# Fitting a minibinder to a DUF370 protein

How can a small helical protein grip a surface that is part oily, part charged and part exposed backbone? Nonpolar groups need snug cover, while polar groups need partners to replace the water they give up. This is the problem posed by our target, a DUF370 domain-containing protein from Mitsuokella. All structures and outcomes here are computed, so experiments might tell a different story.

Target sequence: MFLHLGSGVSVRTKDVIAIHDYTLFAAGDGIDYFGRLKEKKKIVDVTGGEDEPKSLVLTADLAYLSILSATTLANRTRLAWDKG

Starting binder, 80 residues: SARLESMAEDALESLRALAPKKVFEKIETAIRKMVELIGQPKSPERTREFEAAASELKKLAEKNPALIAGFNNLVEEFPN

Modelled complex:
Amino acid sequence: MFLHLGSGVSVRTKDVIAIHDYTLFAAGDGIDYFGRLKEKKKIVDVTGGEDEPKSLVLTADLAYLSILSATTLANRTRLAWDKG
Amino acid sequence: SARLESMAEDALESLRALAPKKVFEKIETAIRKMVELIGQPKSPERTREFEAAASELKKLAEKNPALIAGFNNLVEEFPN
């Protein structure tokens, strides 16, 4: 099953580790965590370049910045929990 | 599996930094329980315990929408 992140990019839902609201990285311990994440993983911007990201999608290999909200993406993945 | 355990630890690392401490402790308990149960032989009790932990994680996610959420790899890896 695939999760669409925007800009024609999709990831396998089984590879999704976490989906976070992007605002979490603007304050507090999120700032330091985001710095560490940049050192560990390549971060891929799939927003299309003109809009501020709404979410970060953490996968096993990469992290993605998406214009879709964390709630929207999480709800798409949670349908597997309810319908499975 | 080693892959699932590694992914769970990455999730917990992010949530330790991003969630309030009390919320993180509950999330950690649920995630670690789900990972433990995935590694056990199938049984009705295992399924029941997994569903209880998954339900708790879902409630935590719904109450903390800014933090959330992508624990579907745990659900997709649970062989019923």
């Amino acid at each position: 099953m695939f999760l669409h992140l925007g800009s024609g990019v999709s990831v396998r839902t089984k590879d999704v580790i976490a989906i976070h609201d992007y605002t979490l990285f603007a304050a507090g311990d999120g700032i330091d965590y985001f710095g560490r994440l940049k050192e560990k993983k390549k971060i891929v911007d799939v927003t299309g370049g003109e809009d501020e990201p709404k979410s970060l999608v953490l996968t096993a290999d990469l992290a993605y910045l998406s214009i879709l909200s964390a709630t929207t993406l999480a709800n798409r993945t949670r349908l597997a929990w309810d319908k499975g | 599996s080693a892959r699932l355990e590694s992914m769970a630890e990455d999730a917990l690392e992010s949530l330790r930094a991003l969630a309030p401490k009390k919320v993180f402790e509950k999330i950690e308990t649920a995630i670690r329980k789900m990972v433990e149960l995935i590694g056990q032989p199938k049984s009705p009790e295992r399924t029941r315990e997994f569903e209880a932990a998954a339900s708790e994680l879902k409630k935590l996610a719904e109450k903390n929408p800014a933090l959330i959420a992508g624990f579907n790899n745990l659900v997709e890896e649970f062989p019923n």

The binder's first helix lies along target Ile17, His20 and Tyr33, while its fourth reaches target Lys14, Leu24, Thr77 and Trp81. Every mutation is in the binder. Each trial is compared with the working design, the best so far, and its mutations are carried forward only if binding is predicted to improve.

## Trial 1

Does Ala17Met/Glu76Phe/Glu77Trp make the binder stick better?

Prediction: No, it makes binding worse. Met17 keeps alanine's contact with target Tyr33 and adds Asp29. Phe76 reaches target Trp81 but gives up glutamate's hydrogen bonds to target Thr13 and Lys14, while Trp77 meets target Val16 and Ile17. The added bulk brings no net benefit, though we cannot single out one mutation.

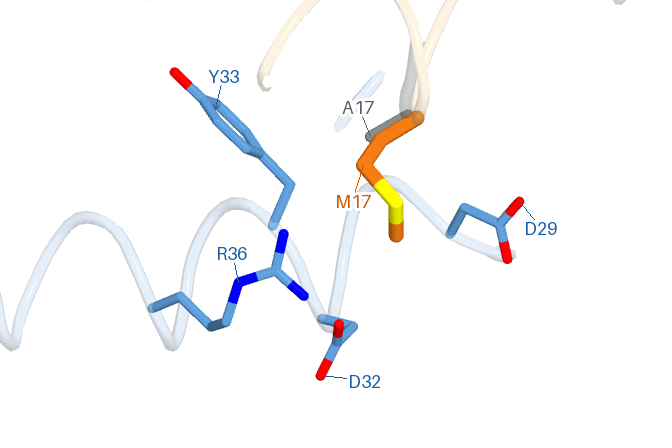
Ala17Met beside target Asp29, Tyr33 and Arg36, with the old side chain gray, the new one orange and target residues blue. Dashes in these pictures mark polar contacts in a single prediction; the discussion ignores those that don't recur across predictions.

## Trial 2

Is Ala17Leu tolerated without loss of affinity?

Prediction: No, a great deal of affinity is lost. Like methionine, leucine extends from the first helix to target Asp29 as well as Tyr33, and binder Ser14 again loses its packing against target His20. A larger side chain here probably props the helix away from the surface.

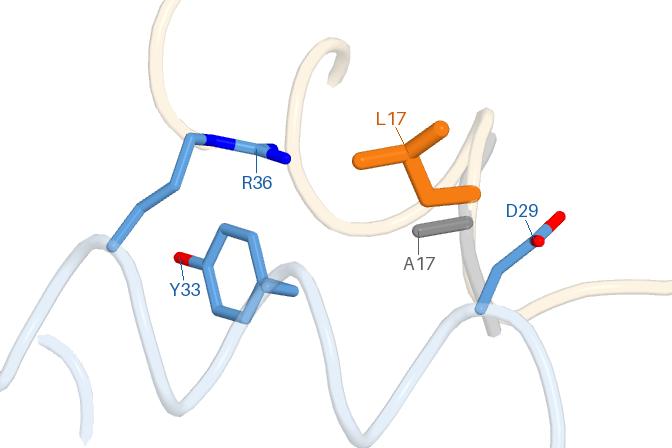
Ala17Leu with target Asp29, Tyr33 and Arg36.

## Trial 3

What happens to binding if we go with Glu76Asp?

Prediction: Very little; it is roughly unchanged. In the fourth helix, Glu76 hydrogen-bonds to target Thr13 and the Lys14 backbone, whereas the shorter aspartate holds no lasting contact. Those bonds seem to be worth little, perhaps because water serves equally well.

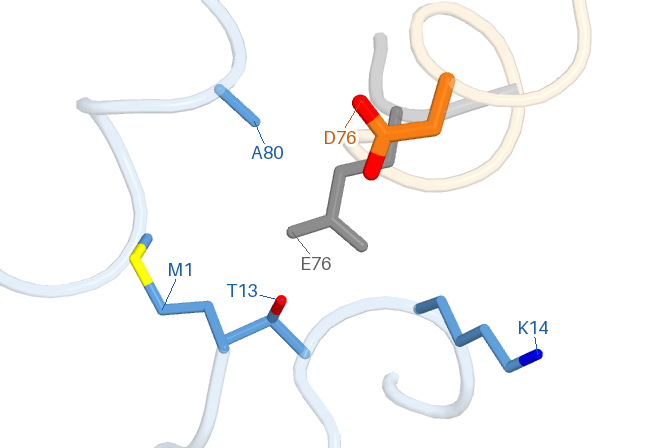
Glu76Asp with target Thr13, Lys14 and Ala80.

## Trial 4

Would Ala11Gln/Leu18His/Ala69Tyr give a tighter grip?

Prediction: No, binding worsens. Gln11 gains a hydrogen bond to the target's Ile17 backbone, and Tyr69 reaches target His20. However, Leu18 nestles among target His20, Leu24 and Phe25, and histidine keeps only Leu24 while adding Tyr33. A polar ring may suit this oily patch poorly, but its effect is not isolated.

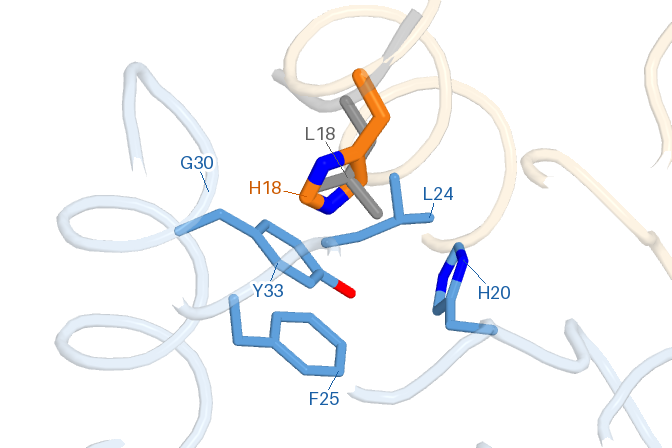
Leu18His with target His20, Leu24, Phe25 and Tyr33.

## Trial 5

Can the binder take Ala17Leu/Ala61Gly/Leu67Met without losing affinity?

Prediction: No, the loss is large. In the working design, Ala17 rests on target Tyr33, Ala61 grazes target Arg78 and Leu67 touches target Leu24. The mutant cannot be placed reliably, so its contacts are unknown. Ala17Leu does badly alone and may be enough to explain this.

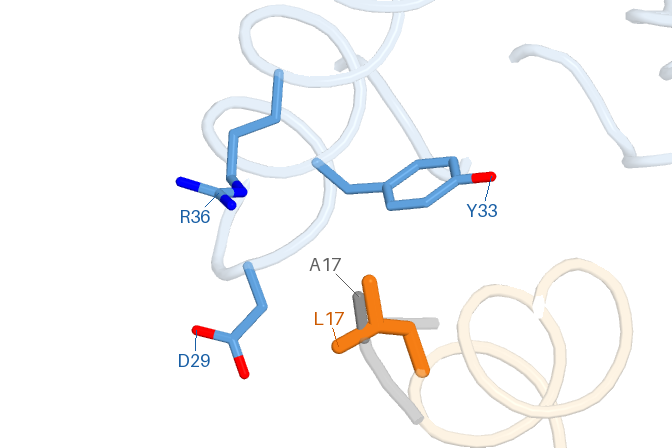
Ala17Leu with target Asp29, Tyr33 and Arg36.

## Trial 6

How does binding respond to Ala69Val/Val75Ile/Glu76Ser?

Prediction: It stays about the same. Val69, like alanine, only skims the target's strand around Ile19. Ile75 loses valine's contact with target Trp81, and Ser76 drops glutamate's hydrogen bonds. Binder Asn72 shifts from packing against target Thr77 to Trp81, which may offset the losses.

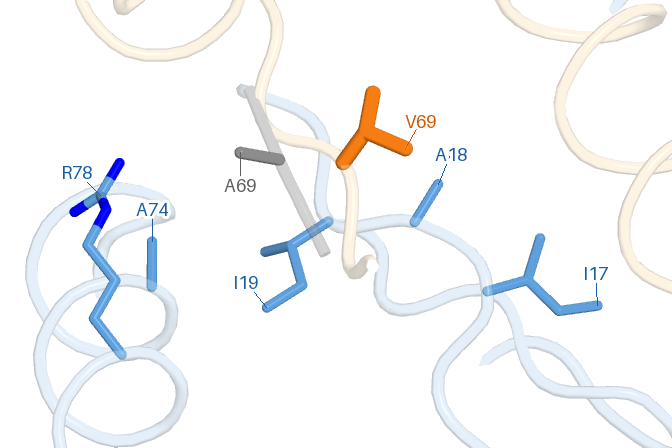
Ala69Val with target Ile17, Ala18 and Ile19.

## Trial 7

Does Asp10Glu help the binder hold on?

Prediction: Yes, it improves binding. Both acids lie against target Ile17 from the first helix, but glutamate also forms a salt bridge with target Lys41. Its extra methylene plausibly brings the charge within reach. Glu10 joins the working design.

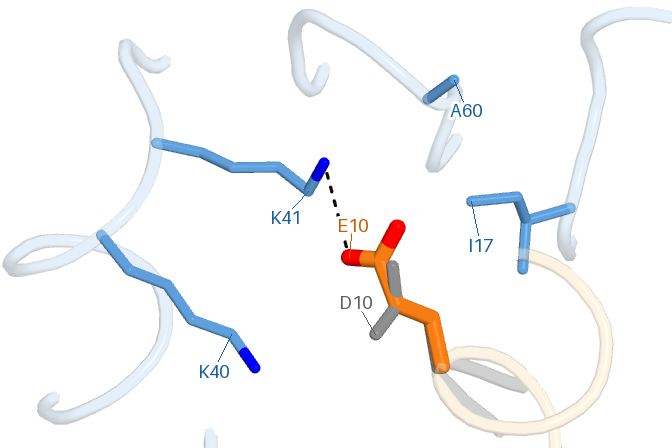
Asp10Glu with target Ile17, Lys40 and Lys41.

## Trial 8

Is affinity preserved with Met7Arg/Ile68Val/Gly70Phe?

Prediction: Yes, and it even improves greatly. Arg7 retains methionine's contact with target Ile17, forms a salt bridge with target Asp15 and hydrogen-bonds to the target's Lys14 backbone. Phe70 covers target Ile17, which glycine only brushed. Val68 settles against target Ala74 and Arg78, where isoleucine had become loose.

Nearby, binder Pro65 meets target Thr71, and Ala66 moves its backbone hydrogen bond from target Asp21 to Ile19. Binder Arg3 and Leu67 let go of target Asp15 and Leu24, respectively. The credit belongs to the set, and all three mutations enter the working design.

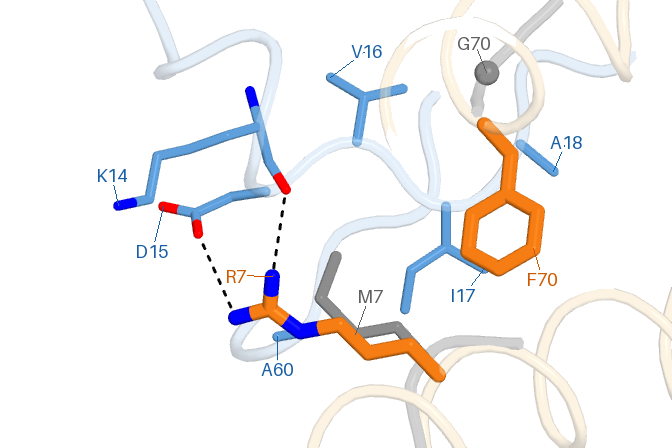
Met7Arg and Gly70Phe with target Lys14, Asp15, Val16 and Ile17.

## Trial 9

What happens if we introduce Ala66His?

Prediction: Binding gets much weaker. Ala66, early in the fourth helix, makes a backbone-to-backbone hydrogen bond with target Ile19. Histidine loses it and only grazes its surroundings, while binder Asn73 loses its bond to target Thr13. The ring probably prevents the two backbones from approaching so closely.

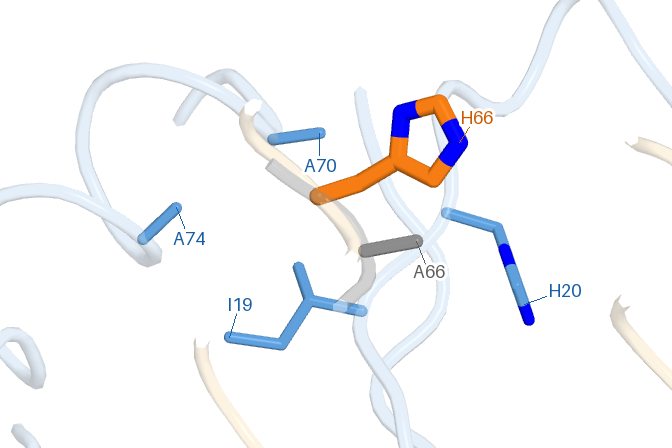
Ala66His with target Ile19, His20, Ala70 and Ala74.

## Trial 10

Does Ala66Lys make the binder stick better?

Prediction: No, it makes binding far worse. Lys66 bonds to the backbone of target Asp21 instead of Ile19 and leans on target Leu24. Binder Val68 takes over the Ile19 bond, but Pro65, Ala69 and Asn73 all lose contacts. With both a ring and a flexible chain faring badly, limited room is the likely explanation.

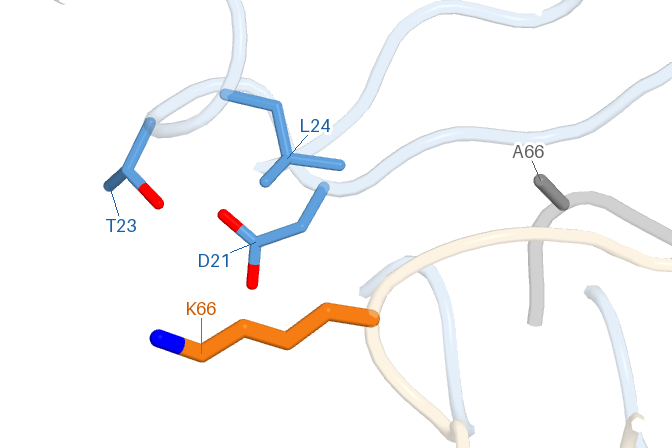
Ala66Lys with target Asp21, Thr23 and Leu24, the old binder laid onto the new pose.

## Trial 11

Is Pro65Ala tolerated without a drop in affinity?

Prediction: No, affinity is lost. Proline's ring sits against target Ala70 and Thr71, which alanine hardly reaches. The ring probably supplies useful nonpolar surface, and its rigidity may also steady the start of the fourth helix.

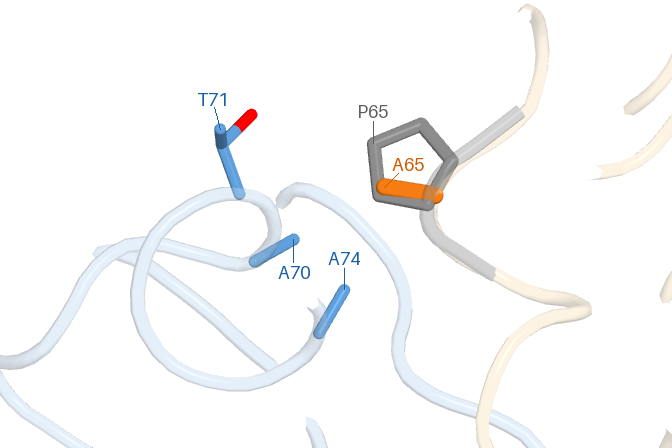
Pro65Ala with target Ala70, Thr71 and Ala74.

## Trial 12

Where does Ser14Ala/Val68Ile/Glu76Arg leave binding?

Prediction: It gets weaker. Ala14 still touches target His20 and Tyr33 but lacks the hydroxyl that hydrogen-bonds to His20. Ile68 keeps target Arg78 and loses Ala74. Arg76 lies against target Lys14, like charge beside like, where glutamate now has no persistent contact. Any of these could contribute.

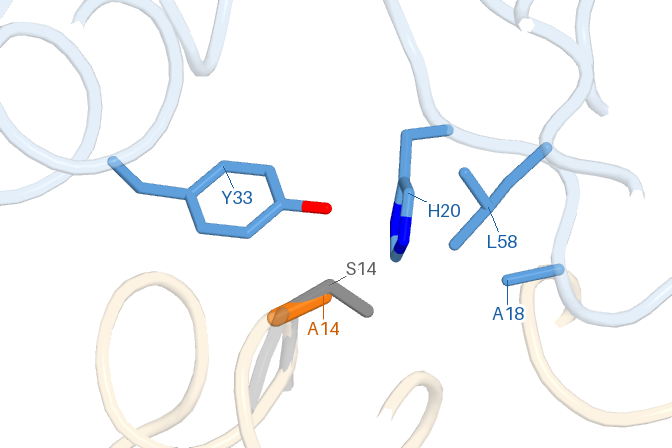
Ser14Ala with target Ala18, His20 and Tyr33.

## Trial 13

Does Glu76Asp strengthen binding in the present working design?

Prediction: No, binding stays roughly where it was. Neither acid holds on to the target, and small shifts elsewhere, such as binder Val68 replacing Ala69 against target Thr77, appear to cancel. As in trial 3, the length of this acid seems unimportant.

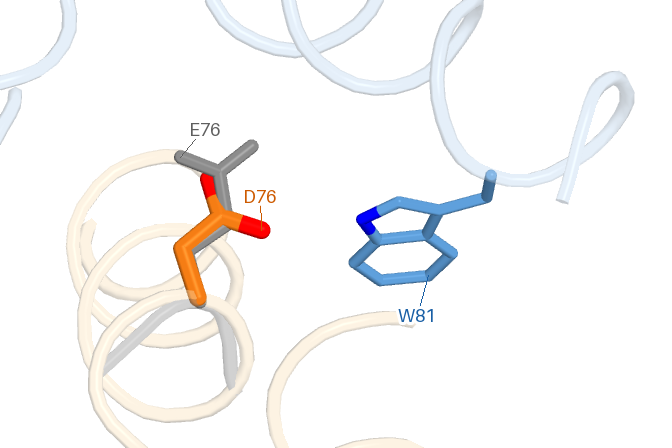
Glu76Asp with target Trp81.

## Trial 14

Can Ala69Ser be accommodated without costing affinity?

Prediction: Yes, with affinity about unchanged. Alanine touches target Val16 and Thr77. Serine keeps Val16 and hydrogen-bonds to the target's Thr13 backbone, while binder Val68 picks up Thr77. The new bond may simply repay the cost of taking a hydroxyl out of water. The working design keeps Ala69.

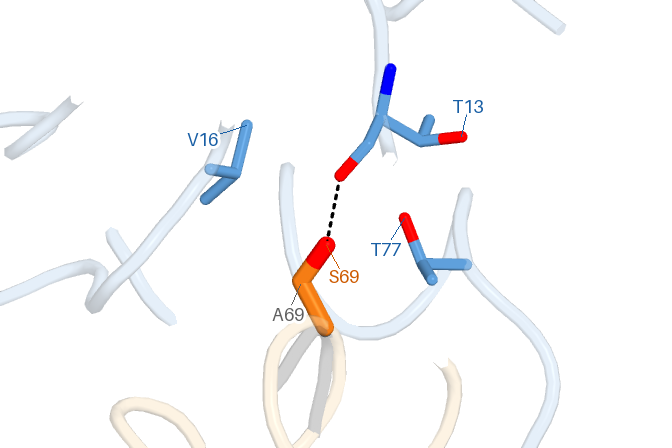
Ala69Ser with target Thr13, Val16 and Thr77.

## Trial 15

What happens to binding if we go back with Glu10Asp?

Prediction: Nothing much changes. Aspartate now matches glutamate, both touching target Ile17 and pairing with target Lys41. This qualifies trial 7: the salt bridge seems to matter more than chain length, and the trial 8 mutations may have brought it within either acid's reach. Glu10 stays.

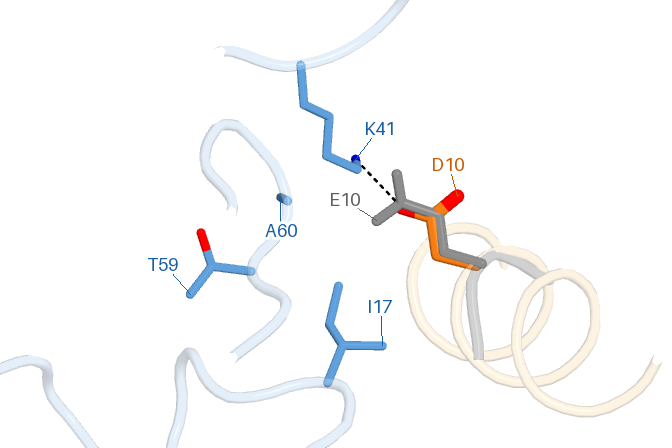
Glu10Asp with target Ile17, Lys41 and Ala60.

## Trial 16

Would Arg7His/Leu18Tyr/Glu62Tyr make a better binder?

Prediction: No, binding is worse. His7 touches target Ile17 and Ala60 but lacks arginine's salt bridge and backbone hydrogen bond. Tyr18 gains a hydrogen bond to target His20 yet loses leucine's contact with Phe25. Tyr62, replacing an unengaged glutamate in the third helix, merely brushes target Arg78. The losses at positions 7 and 18 are both plausible causes.

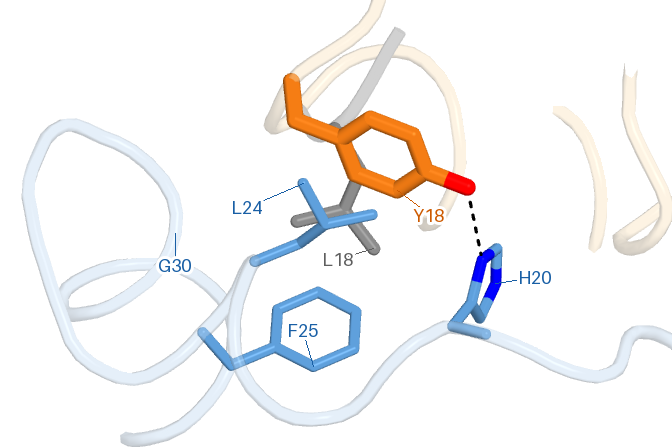
Leu18Tyr with target His20, Leu24 and Phe25.

## Trial 17

Does affinity survive Asn73His intact?

Prediction: No, affinity falls. Asn73, in the fourth helix, hydrogen-bonds to the target backbone at Thr13, Lys14 and Val16, and histidine does the same, so these bonds do not explain the result. Binder Ala69 and Phe70 lose touch with target Thr77 and Ile17, respectively, hinting that the ring disturbs nearby packing.

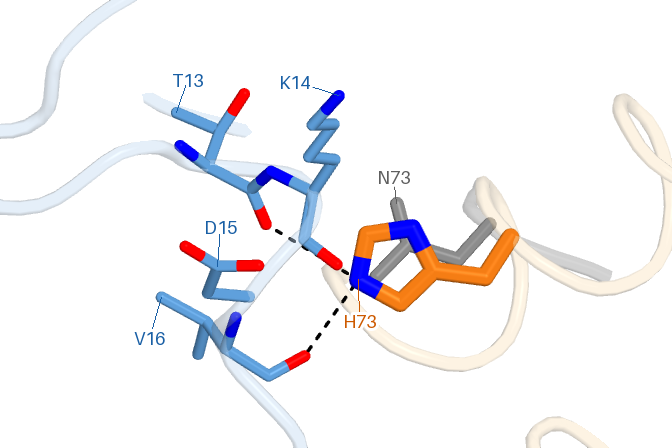
Asn73His with target Thr13, Lys14 and Val16.

## Trial 18

What does Glu10Tyr/Val75Tyr/Glu76Trp do to binding?

Prediction: It becomes much weaker. Tyr10 spreads over target Ile17, Leu58 and Ala60 but forfeits the salt bridge to Lys41. Tyr75 loses valine's faint contact with target Trp81, which Trp76 now reaches. The binder shifts, and its Glu13 parts from target Lys40. The new aromatic contacts apparently cannot repay the lost charge pairs and altered seating.

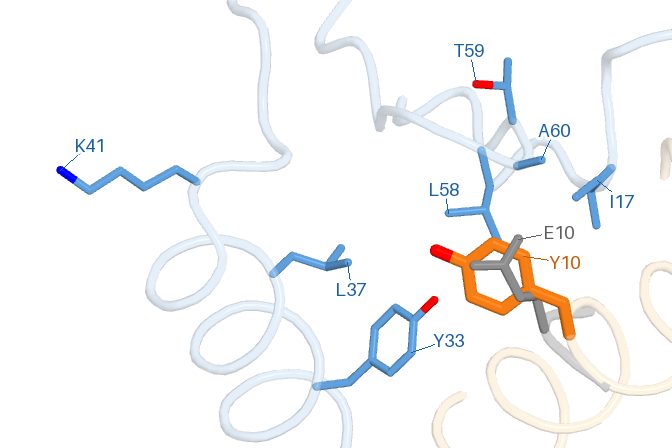
Glu10Tyr with target Ile17, Lys41, Leu58 and Ala60.

## Trial 19

Does Ser14Ala/Ala69Val/Asn73Lys tighten the binder's hold?

Prediction: No, binding is far worse. Ala14 keeps target Tyr33 but loses His20. Val69 leaves target Val16 and Thr77 and only skims Ile17. Lys73 retains none of asparagine's bonds to the target backbone, and binder Ala66 loses its bond to target Ile19. Several anchors go together, so no single mutation can be blamed.

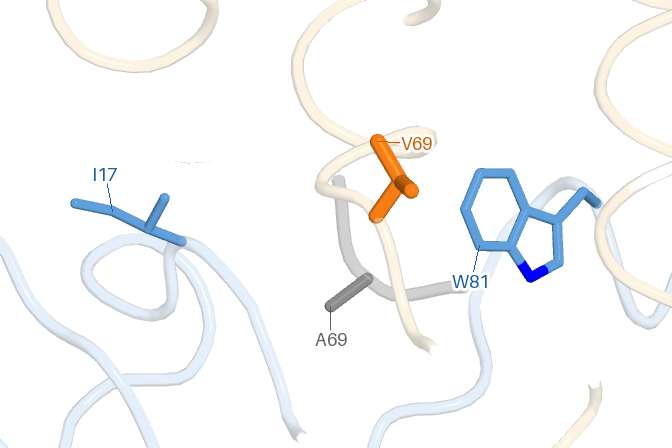
Ala69Val with target Ile17 and Trp81, the old binder laid onto the new pose.

## What this target wants

The best design is the one from trial 8, carrying Met7Arg/Asp10Glu/Ile68Val/Gly70Phe. Its interface is modelled with confidence, and it is predicted to bind far better than the start.

Final binder: SARLESRAEEALESLRALAPKKVFEKIETAIRKMVELIGQPKSPERTREFEAAASELKKLAEKNPALVAFFNNLVEEFPN

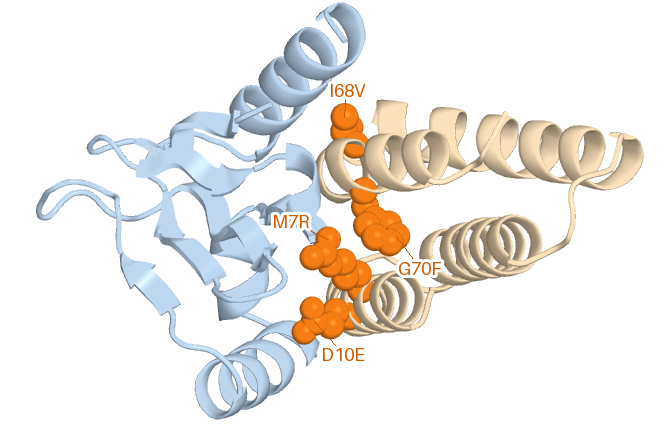
The whole final complex, with the target pale blue, the binder pale orange and side chains that differ from the start as orange spheres.

On the binder's first helix, the predictions favor an acid at position 10 facing target Lys41 and a small alanine at 17 against target Tyr33. With less certainty, since they change only in combinations, they favor Arg7 beside target Asp15, Ser14 bonding to target His20, and Leu18 against target Leu24 and Phe25. Binder Glu13 adds a salt bridge to target Lys40.

On the fourth helix, they favor Pro65 against target Ala70 and Thr71, Ala66 close to the target's Ile19 backbone, and Asn73 along the backbone from target Thr13 to Val16. Position 69 accepts alanine or serine. Val68 against target Ala74 and Arg78, and Phe70 over target Ile17, are supported as a set with Arg7. Binder Phe71 rests on target Trp81, while position 76 appears to contribute little.

Above all, the predictions argue against bulk at binder positions 17 and 66, and against mutation sets that trade salt bridges or backbone hydrogen bonds for larger side chains.